Designing a minibinder against a bacterial GDSL family lipase

Our target was a bacterial GDSL family lipase, with this sequence: MQILFLGDSLVEFHNWQTCFPAHRVVNAGRAGETVAGLLATLPRHLRRCPDPERVVIMIGTNNLLREEYGFLPEYAEILDVLGSALAPARITVTSLPPIRAAHLAPTVVPRLNEGLLQLSQQKKVAFLDLCAAFNTGEPDAAACFAEDGVHFSDLGYSIWSAWLARVL

The starting minibinder was: SIQKKAKKMFKKMDKEHRKKARDEAKELRKEFKKKKAKIRKNSKSKEEAAAKLAKASANPERLLYMAVVKFYAAFKRKLRGESDDD

Co-folded model of the target and the binder:
């Protein structure tokens, strides 16, 4: 299958092709990307990968770092564009990860992830809960992060890849 | 430290990507300066302002680091022949 990965550095900085050797991976993750930025650049990504059978998206971490929390309307637009342009591709929305950032109130990520789950249900796309994945795979989600509290450790990526393999 | 990592990445980039990283860092510093001023204006006491500033100040070095990461990644894509432009 051809799998398109969309997102920021958390998508970009992993070798998805090595994780899924039986598939053709297009890694369109772009470090620093925001939800609005991905929406604006979608036509370029779709020209490069017009007929994927699977789409995996994780975006919004840079919005959290910038304290921009009102991105769900733009996320909905992304899903509308993907569903229209790439039908019948199966789309998987990945939750925001439980990043370790002192400026975030502890309720912010859970509330936004509840909104992403509801949006995914409304748009009839799959949802992968990365917070649940990190907590189930290890007793302390901290082991899933690099020193900066944002990028993932090798363990974090192995857990994400294992959970993703179940739904691809 | 993240400052040391950022300096190492910055030195490895070409002129184009270093300029982009500097320009974004300049904008982030302007935005943070405005945020600090707003916190001072809108807080009901010096104690409230200090608490809000301490919390807000935890993030700026991370944002500057992430700007360098962004353009270092773009530079590496360019070296691999992966254009972002079409």
């Amino acid at each position: 299958m051809q799998i398109l990965f969309l997102g920021d550095s958390l998508v970009e900085f992993h070798n998805w092709q090595t994780c899924f050797p039986a598939h053709r991976v297009v890694n369109a993750g772009r470090a620093g990307e925001t939800v609005a930025g991905l929406l604006a650049t979608l036509p370029r990504h779709l020209r490069r990968c017009p007929d994927p059978e699977r789409v995996v998206i994780m975006i919004g971490t840079n919005n959290l770092l910038r304290e921009e929390y009102g991105f769900l309307p733009e996320y909905a637009e992304i899903l509308d564009v993907l569903g229209s342009a790439l039908a019948p591709a199966r789309i998987t929305v990945t939750s925001l990860p439980p990043i370790r950032a002192a400026h975030l109130a502890p309720t912010v990520v859970p509330r936004l992830n509840e909104g992403l789950l509801q949006l995914s249900q409304q748009k009839k796309v799959a949802f992968l809960d990365l917070c649940a994945a990190f907590n189930t795979g290890e007793p302390d989600a901290a082991a899933c992060f690099a020193e900066d509290g944002v990028h993932f450790s090798d363990l974090g990526y192995s857990i994400w890849s294992a959970w993703l393999a179940r739904v691809l | 430290s993240i400052q040391k990592k950022a300096k190492k990445m910055f030195k490895k980039m070409d002129k184009e990507h270093r300029k982009k990283a500097r320009d974004e860092a300049k904008e982030l510093r302007k935005e943070f300066k405005k945020k600090k001023a707003k916190i001072r204006k809108n807080s009901k006491s010096k104690e409230e302002a200090a608490a809000k500033l301490a919390k807000a100040s935890a993030n700026p070095e991370r944002l500057l680091y992430m700007a360098v990461v962004k353009f270092y990644a773009a530079f590496k894509r360019k070296l691999r022949g992966e254009s972002d432009d079409d």

All the structures and binding effects here were predicted by computer, and none was measured in a laboratory.

We began with S83→D, and the binder's predicted affinity for the target held steady. S83, in the binder's tail, had made a backbone hydrogen bond to target R48, whereas aspartate found no lasting partner. That bond was apparently dispensable. The starting design remained our template, the best design so far and the basis for the next mutation.

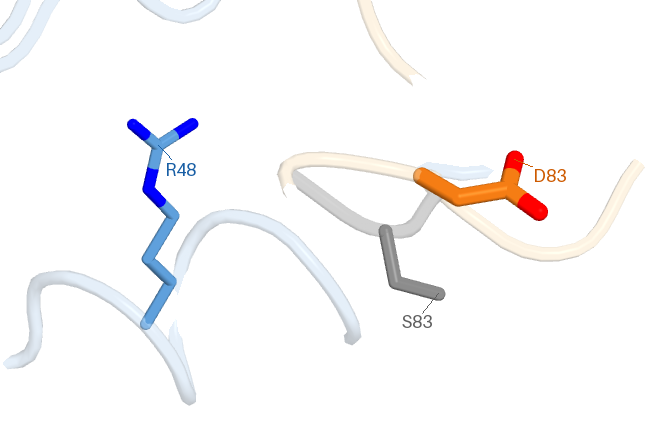
S83→D near target R48, with the old side chain gray, the new one orange and target residues blue. Dashes in these pictures mark polar contacts in a single prediction; the description keeps to bonds found in a majority of the models.

The K70→E variant was predicted to bind far less avidly than the template. K70, on the binder's third helix, had rested against target A31 and G32, and with glutamate the binder could no longer be placed reliably. Perhaps this patch needed lysine's longer hydrocarbon stem, or did not tolerate a negative charge. We kept lysine.

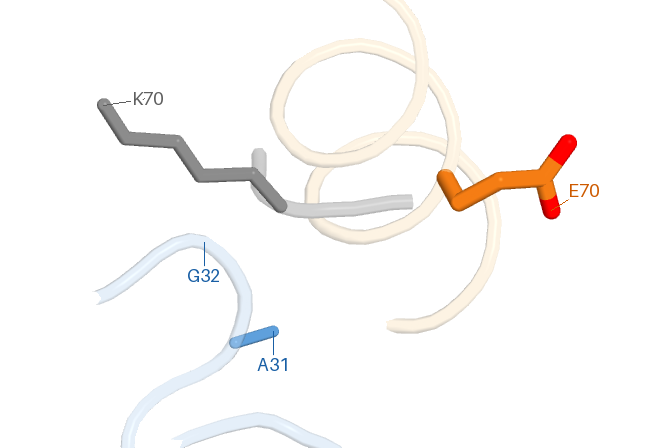
K70→E laid onto the template's pose, beside target A31 and G32.

With E24→D in place, the target was engaged far worse in the prediction, and no convincing binding mode emerged. E24, on the second helix, had no persistent target contact, so the contacts did not explain this. Aspartate is less comfortable in a helix than glutamate, which may have mattered. We kept E24.

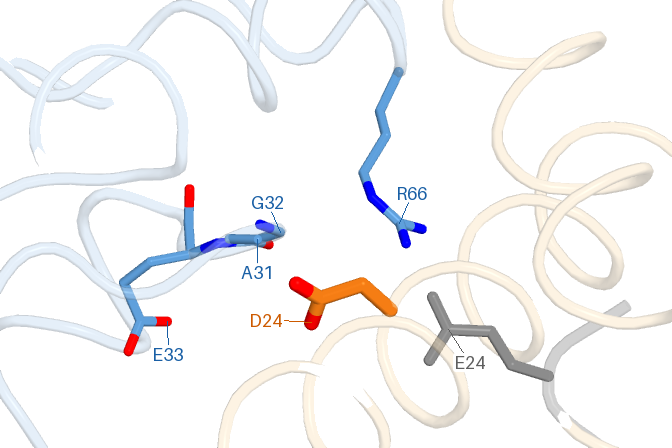
E24→D laid onto the template's pose, with target A31, G32, E33 and R66.

With N59→K and R62→Q together, both on the third helix, the modelled complex seemed more tightly bound. R62 had donated a hydrogen bond to the backbone of target D148, while glutamine only brushed target L65 and H103. Neither asparagine nor lysine at 59 held a steady contact at this stage. A neutral residue at 62 may have suited the greasy L65 better, but we could not credit either mutation alone. The pair became the new template.

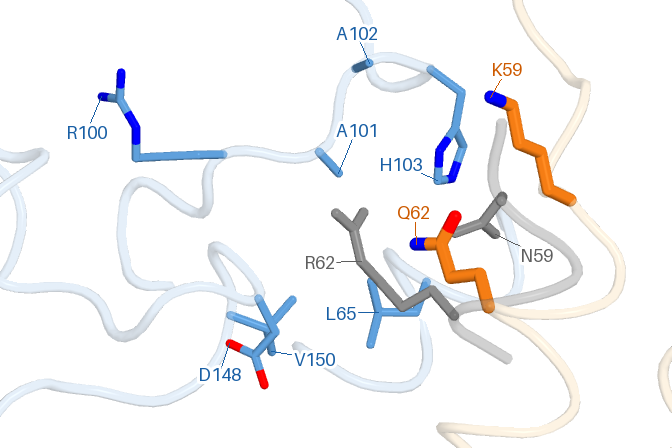
N59→K and R62→Q, with target residues including L65, H103, D148 and V150.

Under D86→T, interaction with the target was expected to be essentially unaffected. The binder's terminal aspartate had grazed target R44, R47 and R48, and threonine grazed only R44. Opposite charges attract, but such fleeting encounters probably contributed little. The template stayed as it was.

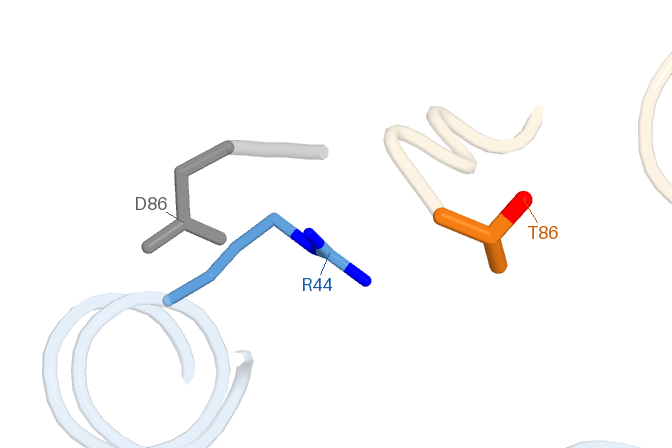
D86→T near target R44, with the old binder laid onto the new pose.

Next we modified the binder through R77→K, and its predicted affinity fell sharply. R77, on the third helix, had formed a salt bridge with target E12 and lain against target R30, despite their like charges. Lysine preserved the charge, yet left the binder without a dependable pose. The site seemed to need arginine's reach, or its flat guanidinium group, which can hydrogen bond to a carboxylate and stack on another arginine. We retained R77.

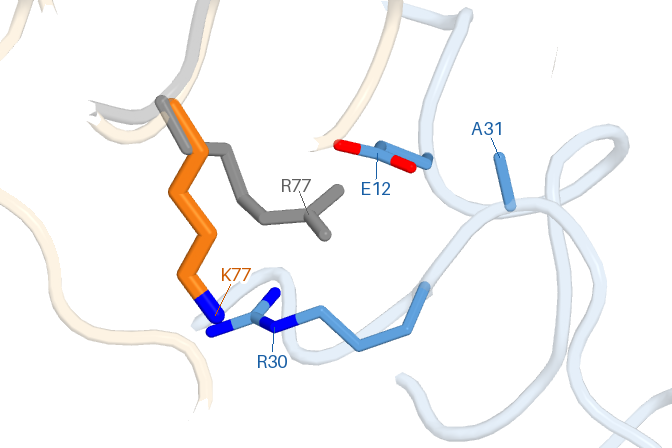
R77→K laid onto the template's pose, with target E12, R30 and A31.

The I2→R variant was likely to bind much less avidly than the template. I2, at the start of the first helix, had packed against target D148. You might expect arginine to pair with that aspartate, but the complex lost any well-defined arrangement. A compact hydrophobic side chain may simply have fitted better, and we kept it.

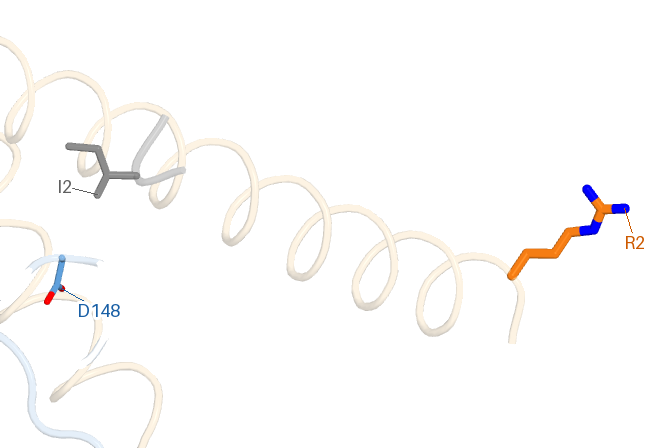
I2→R laid onto the template's pose, beside target D148.

With R77→W in place, predicted engagement of the target was far worse, again with no trustworthy pose. Tryptophan offered a flat face for target R30, but no charge to replace the salt bridge to E12. Taken with the lysine result, this suggested that position 77 needed charge and shape together. Arginine stayed.

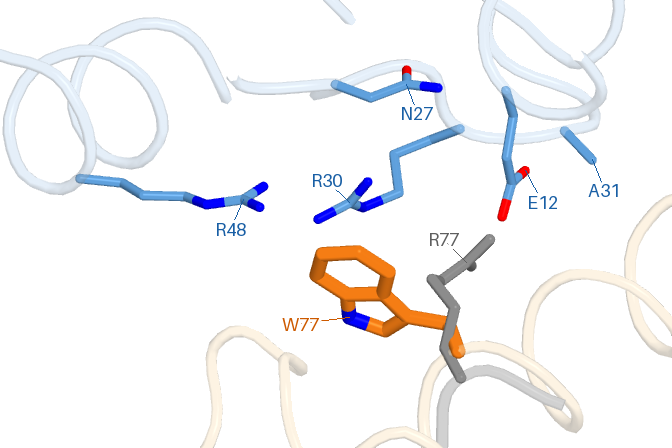
R77→W laid onto the template's pose, with target residues including E12 and R30.

With M66→L, the computed complex seemed more loosely bound. Both side chains packed from the third helix onto target L65, so the partner had not changed. My inference is that flexible, unbranched methionine followed that surface better than leucine could. We kept M66.

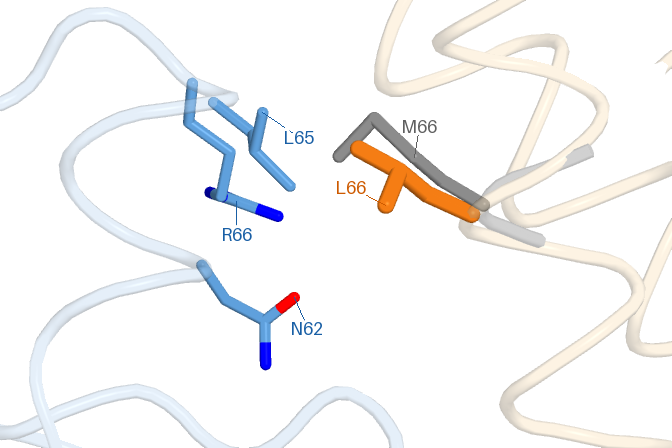
M66→L, with target N62, L65 and R66.

Under L28→M, interaction with the target was predicted to be about the same. Leucine on the second helix had leaned on target R66, and methionine did likewise. Either could plausibly cover the hydrocarbon portion of that arginine. With no clear gain, the template kept leucine.

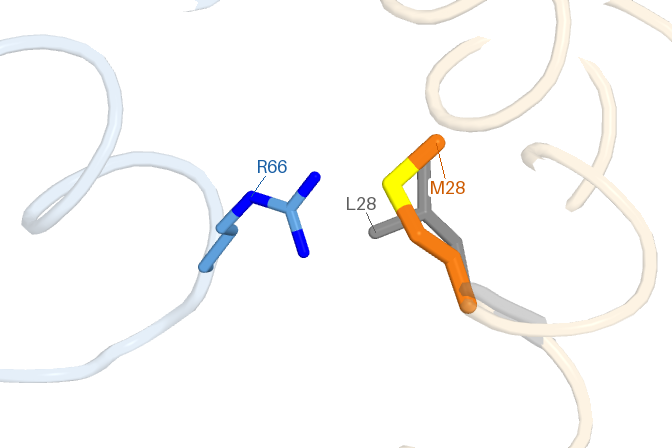
L28→M beside target R66.

The next step was L28→Q, and the binder's computed affinity fell. Glutamine still lay against target R66, so the contact itself survived. Since it is close to methionine in size, its polar amide was the likelier problem, and the position appeared to prefer a hydrophobic residue. We discarded the mutation.

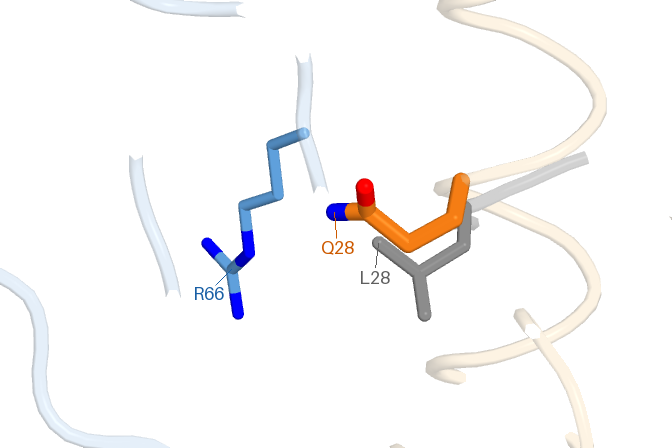
L28→Q beside target R66.

The variant carrying A56→V and A73→V was expected to bind far less avidly, and its placement on the target became uncertain. Both sites were on the third helix, where A56 had only skimmed target E67 and A73 had sat against target F13. Valine could have crowded F13, and its branching also suits helices poorly. This step could not separate the two mutations, and we kept both alanines.

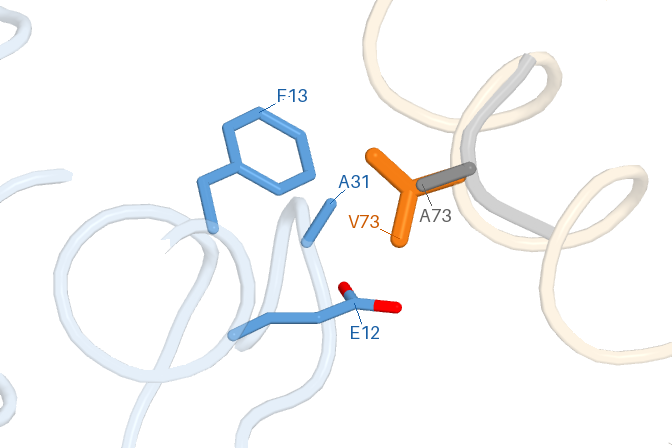
A73→V laid onto the template's pose, with target E12, F13 and A31.

With K55→G and D86→T in place, the target was engaged about as well as before, according to the prediction. Position 55, on the third helix, was at the fringe of target H103 as either lysine or glycine. T86 lightly touched target R44 and R47, losing the aspartate's glancing contact with R48. Both positions looked peripheral, and neither mutation was carried forward.

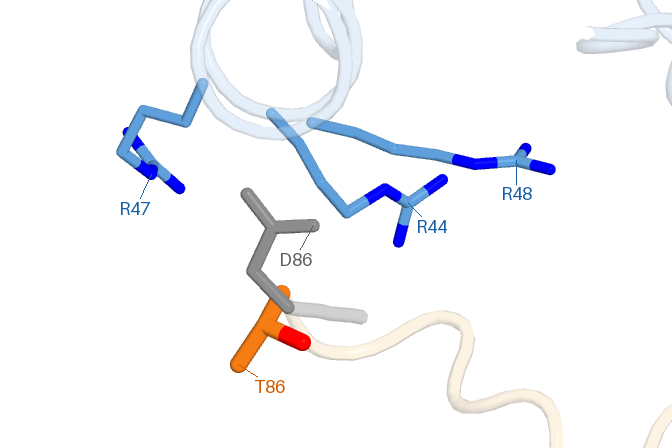
D86→T, with target R44, R47 and R48.

With Q62→M, the modelled complex seemed more tightly bound. Where glutamine had merely brushed target L65 and H103, methionine packed against both and reached V150 as well. A flexible, nonpolar side chain probably filled this largely hydrophobic patch better than a polar one. This time a single mutation accounted for the gain, and it entered the template.

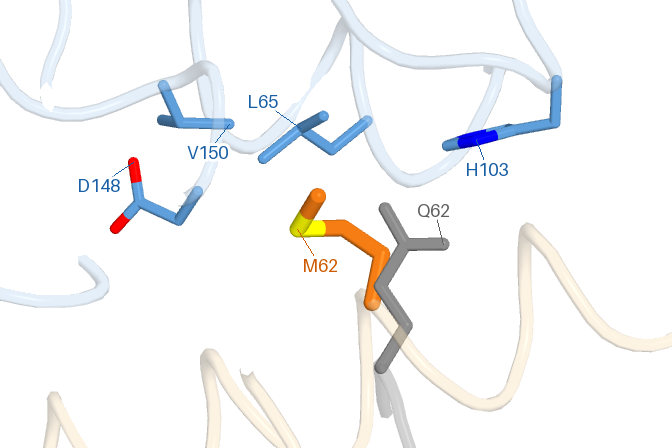
Q62→M, with target L65, H103, D148 and V150.

Under K35→R and E61→A, predicted interaction with the target was roughly unchanged. Neither position 35, on the second helix, nor 61, on the third, held a steady target contact before or after. Elsewhere, binder D84 lost its salt bridge to target R30, with no evident net cost. We left the template alone.

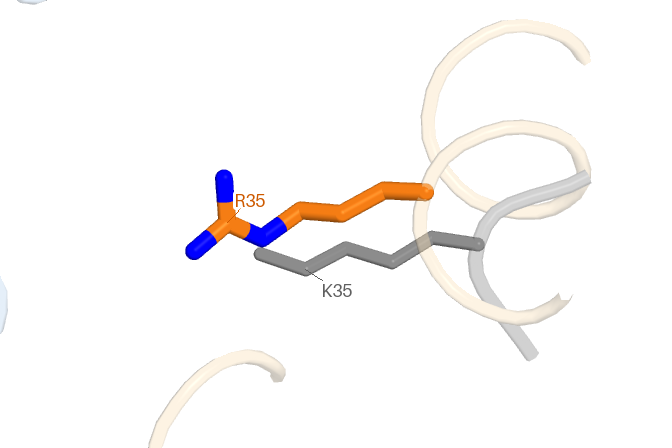
K35→R, with no target residue close enough to be drawn.

The best design therefore differed from the start by N59→K and R62→M, the latter reached by way of glutamine. It was predicted to bind far better than the starting design, with a confidently modelled interface. Its sequence was: SIQKKAKKMFKKMDKEHRKKARDEAKELRKEFKKKKAKIRKNSKSKEEAAAKLAKASAKPEMLLYMAVVKFYAAFKRKLRGESDDD

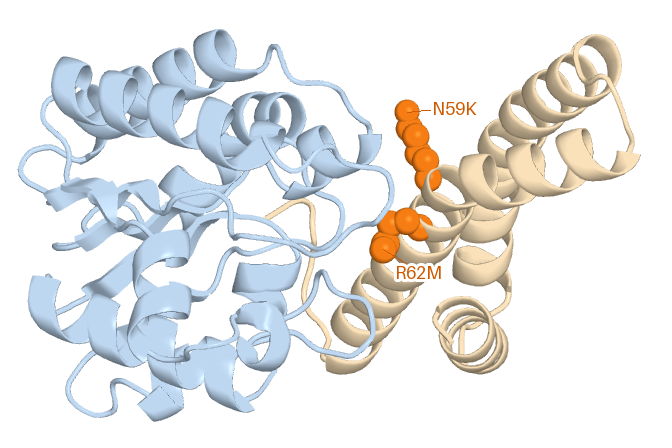
The final complex, with the target pale blue, the binder pale orange and the side chains that differ from the start as orange spheres.

So what did this target want? The predictions favored an interface carried by the binder's third helix. Methionine was preferred at 62 and 66, which together covered target L65, H103, V150 and H151, with binder L63 alongside. In the final model, binder K59 formed a salt bridge with target E67 and a hydrogen bond to the backbone of target R66, though its contribution was never isolated. Binder Y65 hydrogen bonded to target D148, and binder V69 and A73 met target F13. Further along, the predictions favored lysine at 70 against target A31 and G32, and arginine at 77 against target E12 and R30.

Outside that helix, they favored isoleucine at 2, glutamate at 24 and leucine or methionine at 28, while the tail tolerated the changes tried. They argued against a polar residue at 28, arginine at 2, aspartate at 24, glutamate at 70 and paired valines at 56 and 73. They also warned against assuming that a conservative swap is safe, since both leucine at 66 and lysine at 77 weakened predicted binding.